Client: My target is VapC9, a ribonuclease from archaea. What is the site like, for this target and my 65-residue minibinder?

Target: MKVLLDTNALMVPGQFGVDLFEGLEELGFREFLVPRPVLRELAALVSLAESRRDRTAARIGLALADRCEILEASGEADDAILNLALESGASVFTNDKELKKKLSTRGVTVIHLRQRRRLEIANRKEF

Starting binder: QNRIIPEDEFLDQADELFRMIMRDEGGEEVRRRLEDFIDNPYFPEVNKRFARILLRFYEKRRRRQ

Folding the sequences together gives this model.
């Protein structure tokens, strides 16, 4: 199974101490995809995030992207994630409420971090 | 070392250890320092979990060698 990671997803290990890839692998995901705009956002956060922990989390997130396939995309990160998910059939890991709503409306499977510790599928499709 | 470690001091050490892990430097000293954090009763749980993540990165990279 394929999963697209947004900027906040790659921040999770540094922010909350959760092993993102182990959690995704337990859910059956083996292919980790990162749009180029997400990497640009992480690179900016390394110096621009307000808290020391967030700057550290962004640095770790960039290093974690080395385990991911980088997908070229234009435009803003949220739009890139939505378009790539629809094109590829990939799931998306995100904690962003607005992005979760957009993805769910379009039938995209969403994974999120619950209680700052547990990855789970947020939107079960009932057909 | 069982003392209270300020957040900024922990983050400095975590950054150093992470760089050492990604460069395959430090050998068993990296493991020892991470285990000292994990086993410190004065350490906040979120920081113990972070140290455990670093230890998992360390262990995965050692297996690849």
């Amino acid at each position: 199974m394929k999963v697209l990671l947004d900027t906040n997803a790659l921040m999770v290990p540094g922010q909350f101490g959760v092993d993102l890839f182990e959690g995704l692998e337990e859910l059956g995901f083996r292919e980790f995809l990162v749009p180029r705009p997400v990497l640009r956002e992480l690179a900016a956060l390394v110096s621009l995030a307000e808290s020391r922990r967030d700057r550290t989390a962004a640095r770790i997130g960039l290093a974690l992207a080395d385990r991911c396939e980088i997908l070229e995309a234009s435009g803003e990160a949220d739009d890139a994630i939505l378009n790539l998910a629809l094109e590829s059939g990939a799931s998306v890991f995100t904690n962003d409420k607005e992005l979760k709503k957009k993805l769910s409306t379009r039938g995209v499977t969403v994974i999120h971090l619950r209680q700052r510790r547990r990855l789970e599928i947020a939107n079960r499709k009932e057909f | 070392q069982n003392r209270i470690i300020p957040e900024d001091e922990f983050l400095d050490q975590a950054d150093e250890l992470f760089r050492m892990i990604m460069r395959d430097e430090g050998g068993e000293e990296v493991r020892r320092r991470l285990e000292d954090f994990i086993d410190n009763p004065y350490f906040p749980e979120v920081n113990k979990r972070f140290a455990r993540i670093l230890l998992r990165f360390y262990e995965k990279r050692r297996r690849r060698q």

Consultant: The site is mostly helical. The target offers a largely nonpolar stretch from Pro13 to Val18, plus Thr56, Ile60, Ala63 and Leu64. Its charges come from Arg52, Arg53, Arg59 and Arg67, and from Asp19, Glu22 and Asp66. Every structure and binding effect we discuss is inferred by computation, not observed.

Client: How does Phe50→Thr fare, in the binder's third helix?

Consultant: It ranks worse than the start. A large aromatic ring gives way to a small polar group, but neither design can be placed reliably on the target, so no contact explains the result.

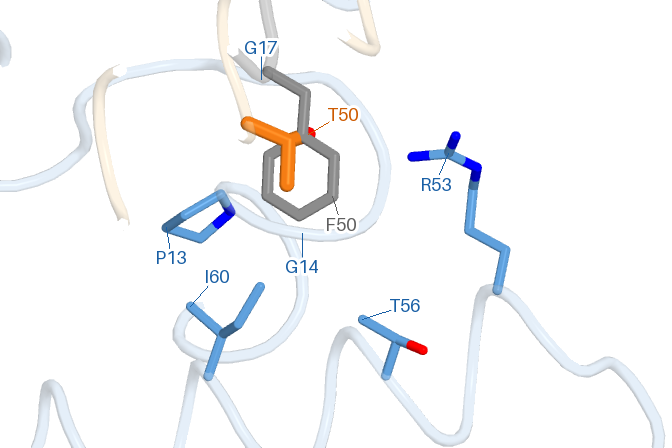
Phe50→Thr, with the old side chain in gray, the new one in orange, and target residues including Gly14, Thr56 and Ile60 in blue. Each close-up shows one of several predicted models, with close polar atoms joined by dashes; the text goes by what most predictions agree on, which may be fewer bonds.

Client: What about Leu11→Gln, in the first helix?

Consultant: That scores below the start. Glutamine is polar where leucine is hydrophobic, though with both poses uncertain I cannot tie that to the interface.

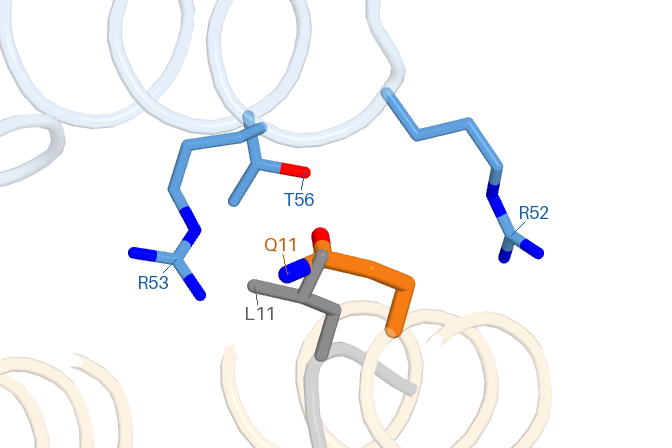
Leu11→Gln, with target Arg52, Arg53 and Thr56.

Client: And Phe50→Ile?

Consultant: It ranks about level with the start and is not kept. The side chain stays hydrophobic, and the binder's placement stays unresolved.

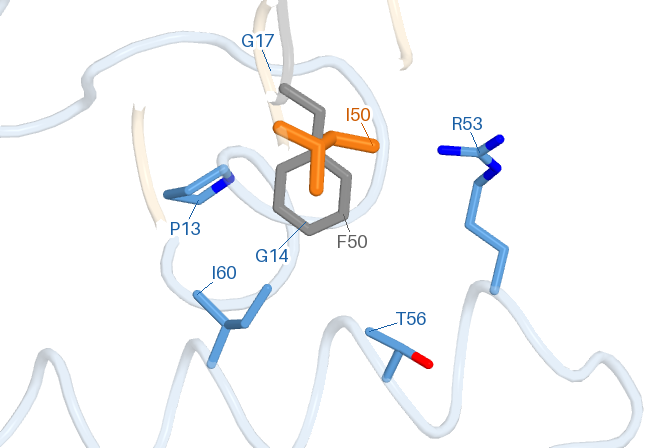
Phe50→Ile, with target residues including Gly14, Thr56 and Ile60.

Client: What does Arg49→His do, next door?

Consultant: It is predicted to be harmful. Histidine is shorter and mostly uncharged, but there are no trustworthy contacts to compare.

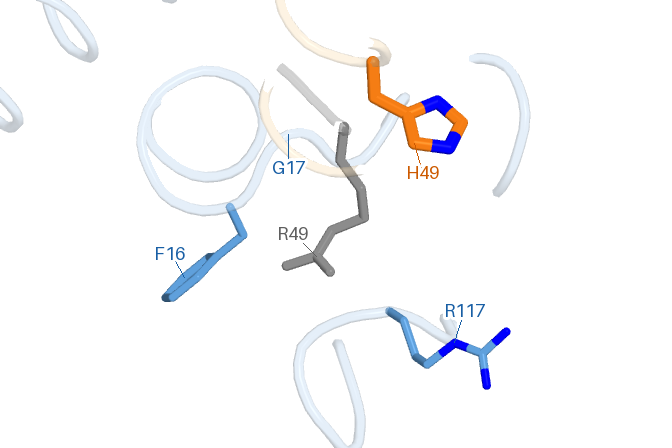
Arg49→His, with target Phe16, Gly17 and Arg117.

Client: Asn47→Pro, also in the third helix?

Consultant: This variant is inferior by the score. Proline tends to disrupt helices, which may contribute, although neither pose is dependable.

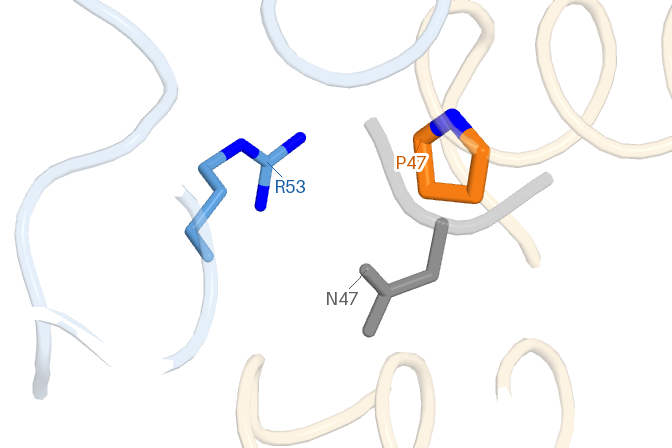
Asn47→Pro, with target Arg53.

Client: And Asn47→Tyr?

Consultant: It also ranks worse than the start, again without a settled pose. Two very different replacements fall short, so proline's backbone effect cannot be the whole story here.

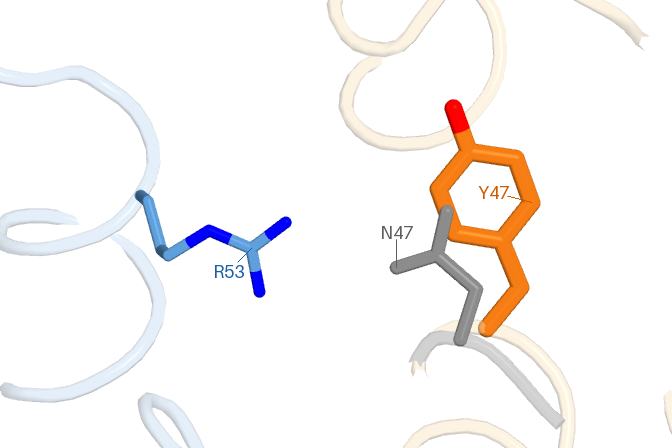
Asn47→Tyr, with target Arg53.

Client: How about Glu7→Phe, in the first helix?

Consultant: It scores below the start. An acid becomes a hydrophobic ring, and the binder's placement is too uncertain to say what either touches.

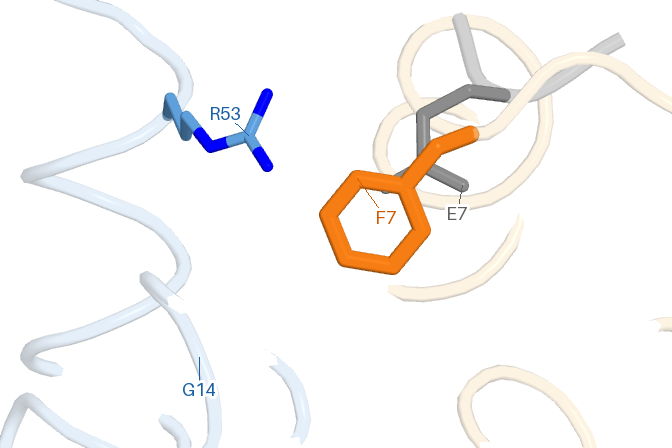
Glu7→Phe, with the old binder laid onto the new pose beside target Gly14 and Arg53.

Client: What about Glu7→Tyr?

Consultant: That ranks worse too, and the pose remains unclear. Both aromatic edits remove a negative charge, which might matter against an arginine-rich site.

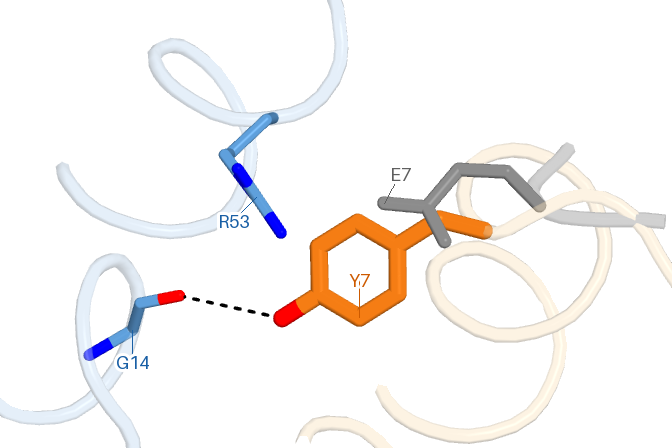
Glu7→Tyr, with target Gly14 and Arg53.

Client: Val46→Asp, in the third helix?

Consultant: The edit is predicted to be harmful, with no reliable contacts to show why. Simply adding negative charge anywhere is apparently not enough. The start remains the working design.

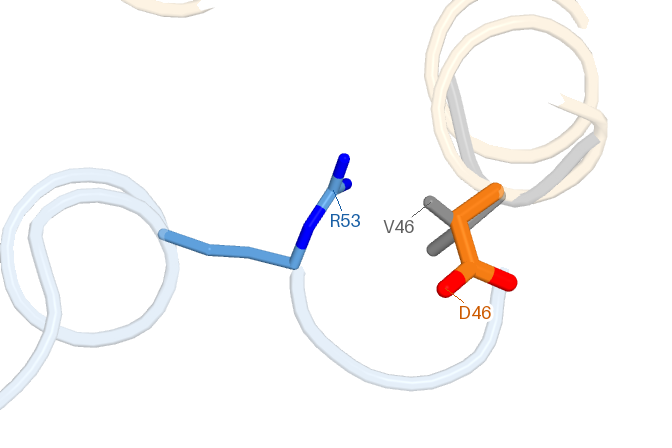
Val46→Asp, with the old binder laid onto the new pose beside target Arg53.

Client: Arg19→Asp, in the first helix?

Consultant: The modelled interface improves, and this becomes the working design. Where the start has no dependable placement, this variant has one, with binder Asp19 forming a salt bridge to target Arg59. The likely explanation is that reversing the charge turns repulsion between two arginines into attraction.

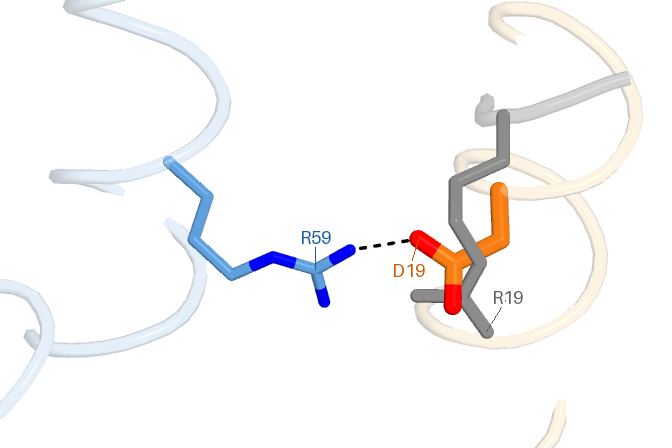
Arg19→Asp, with target Arg59.

Client: What happens with Arg56→Tyr, in the third helix?

Consultant: It ranks worse than the working design. Binder Arg56 makes salt bridges with target Asp19 and Glu22, whereas with tyrosine the whole pose becomes uncertain. A neutral ring presumably cannot replace a positive charge at this acidic patch.

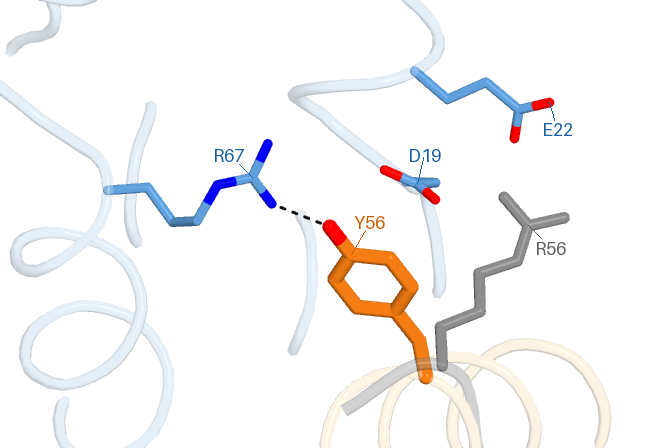
Arg56→Tyr, with target Asp19, Glu22 and Arg67.

Client: And Asp12→Tyr, in the first helix?

Consultant: The ranking is essentially unchanged, so the aspartate stays. Binder Asp12 forms a salt bridge with target Arg52, which tyrosine only grazes. That suggests this particular bridge is dispensable.

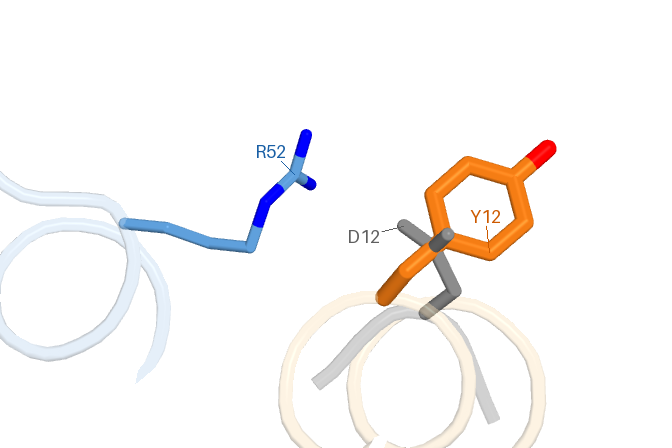
Asp12→Tyr, with target Arg52.

Client: How does Phe50→Gln do?

Consultant: It is inferior by the score. In the working design, binder Phe50 rests against target Gly14, Thr56 and Ile60, and with glutamine the binder has no clear placement. Together with the threonine and isoleucine results, this suggests that the position prefers a nonpolar side chain.

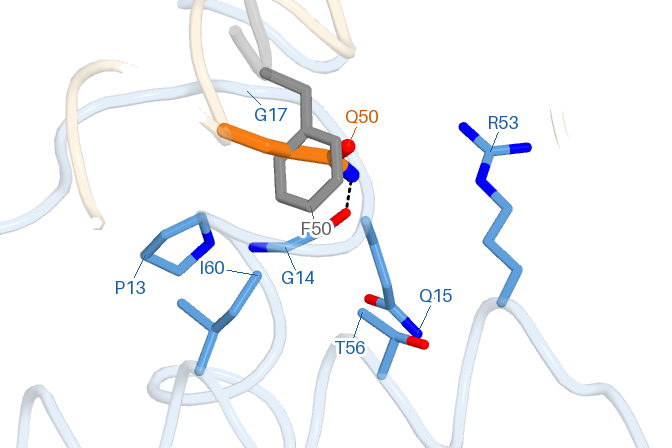
Phe50→Gln, with target residues including Gly14, Thr56 and Ile60.

Client: What about Arg56→His?

Consultant: The modelled interface deteriorates. The salt bridges to target Asp19 and Glu22 disappear, and histidine merely brushes target Arg67. Like tyrosine, it probably lacks the combination of charge and reach that those acids call for.

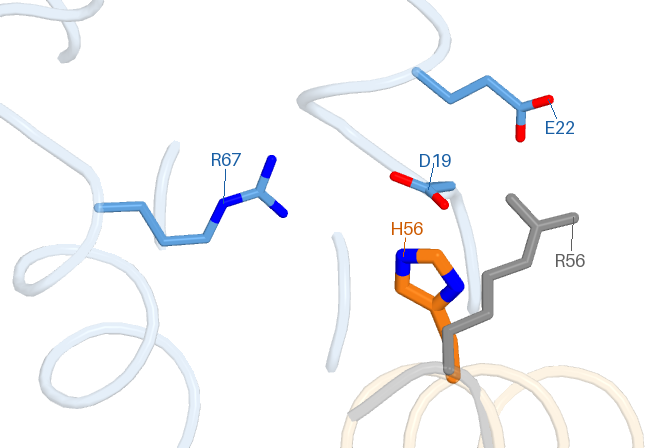
Arg56→His, with target Asp19, Glu22 and Arg67.

Client: Phe18→Val, in the first helix?

Consultant: It ranks far better and joins Arg19→Asp in the working design. Binder Phe18 lies against target Arg59, Ile60 and Ala63, while valine touches only Ile60. Elsewhere, binder Leu11 gains packing against target Thr56, binder Asp15 against target Arg59, and binder Ile53 against the target's own Val18, although binder Phe57 loses contact with target Ile60.

My inference is that the bulky ring props the surfaces apart, and a smaller side chain lets both binder helices settle. A residue can touch less while the design as a whole fits better.

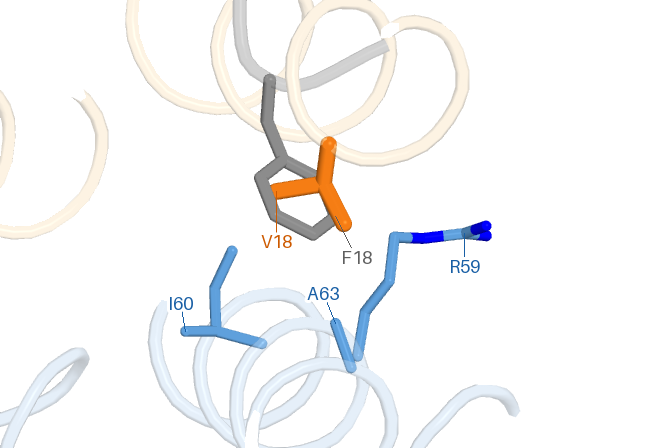
Phe18→Val, with target Arg59, Ile60 and Ala63.

Client: And Val18→Trp at that same binder position?

Consultant: That scores far below the working design, so valine stays. Valine's contact with target Ile60 gives way to a complex with no reliable arrangement. Tryptophan is even larger than phenylalanine, which fits the idea that space here is tight.

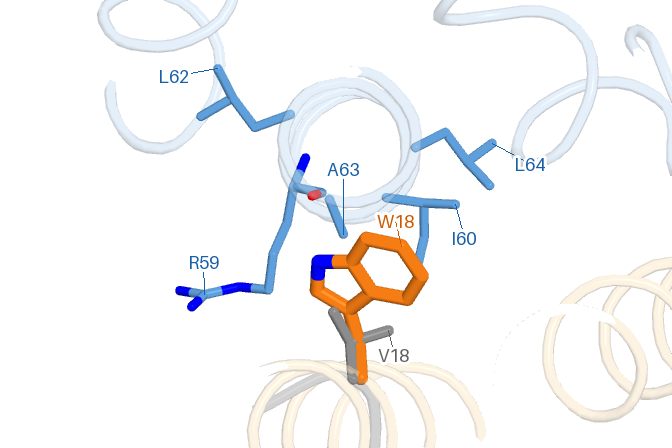
Val18→Trp, with the variant laid onto the earlier design's pose beside target residues including Arg59, Ile60 and Ala63.

Client: What does Phe50→Ile do in the present working design?

Consultant: Here it is predicted to be helpful, and it is carried forward. Phenylalanine contacts target Gly14, Thr56 and Ile60, while isoleucine keeps only Gly14. Meanwhile, binder Val18 shifts its packing from target Ile60 to Arg59.

Those contacts alone do not explain the gain, though a compact hydrophobic side chain may suit the adjusted fit. The same edit is neutral in the starting design, so its value appears to depend on the residues at binder positions 18 and 19.

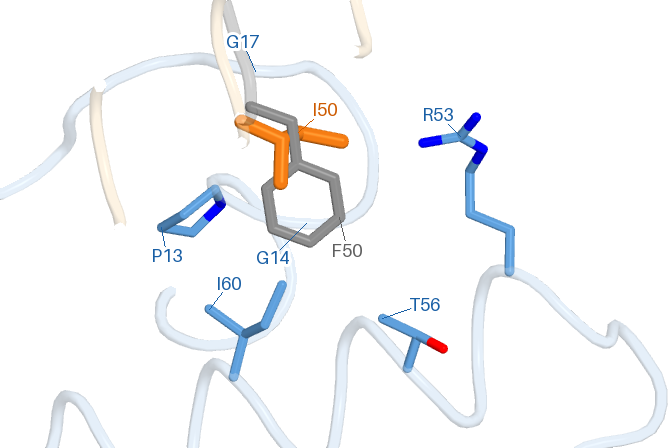
Phe50→Ile in the working design, with target residues including Gly14, Thr56 and Ile60.

Client: How about Arg49→Asp?

Consultant: It is predicted to be harmless, ranking about the same, and is not adopted. Binder Arg49 hydrogen-bonds to the backbone of target Phe16 and Gly17 and leans on Gly17. Aspartate keeps only the packing, so the hydrogen bonds seem to add little here. Histidine does rank worse in the starting design, however, so I would not assume that any replacement is tolerated.

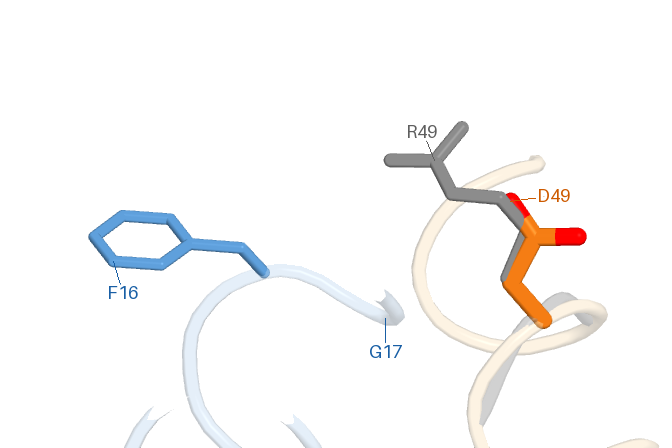
Arg49→Asp, with target Phe16 and Gly17.

Client: Which design is best overall?

Consultant: The one carrying Phe18→Val + Arg19→Asp + Phe50→Ile. It ranks far better than the start, and its interface is predicted with confidence.

Its sequence is: QNRIIPEDEFLDQADELVDMIMRDEGGEEVRRRLEDFIDNPYFPEVNKRIARILLRFYEKRRRRQ

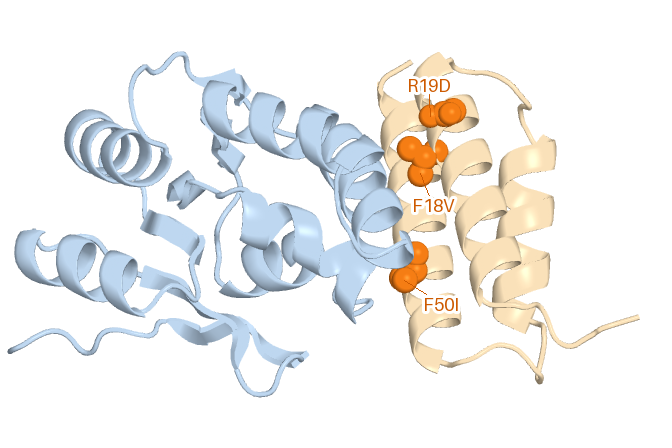
The whole final complex, with the target in pale blue, the binder in pale orange, and the side chains of Phe18→Val + Arg19→Asp + Phe50→Ile as orange spheres.

Client: So what does this target want from a binder?

Consultant: The predictions favor two helices that match the target's charges locally and pack without crowding. On the binder's first helix, acids meet arginines: Asp19 pairs with target Arg59, Glu7 with target Arg53, and Asp15 with target Arg52 and Arg59. The bridge from binder Asp12 appears optional. On the third helix the charges run the other way, with binder Arg56 reaching target Asp19 and Glu22, and binder Arg61 and Arg64 meeting target Asp66.

For packing, they favor compact hydrophobic side chains, valine at binder position 18 and isoleucine at 50. Around these, binder Leu11 lies against target Arg52, Arg53 and Thr56, and binder Val46 against target Phe16. Binder Ile53 covers target Pro13 and the loop from Gly17 to Asp19, while binder Phe57 sits on the target helix around Ala63 and Leu64. The roles of binder positions 15, 53, 57, 61 and 64 rest on modelled contacts alone, since no variant changes them.

In the starting design, the predictions discourage aromatics at binder position 7, glutamine at 11, aspartate at 46, histidine at 49, and proline or tyrosine in place of Asn47, which hydrogen-bonds to target Arg53 in the final model. The clearest things to avoid in the binder are a bulky ring at 18, arginine at 19, a polar side chain at 50, and losing the arginine at 56.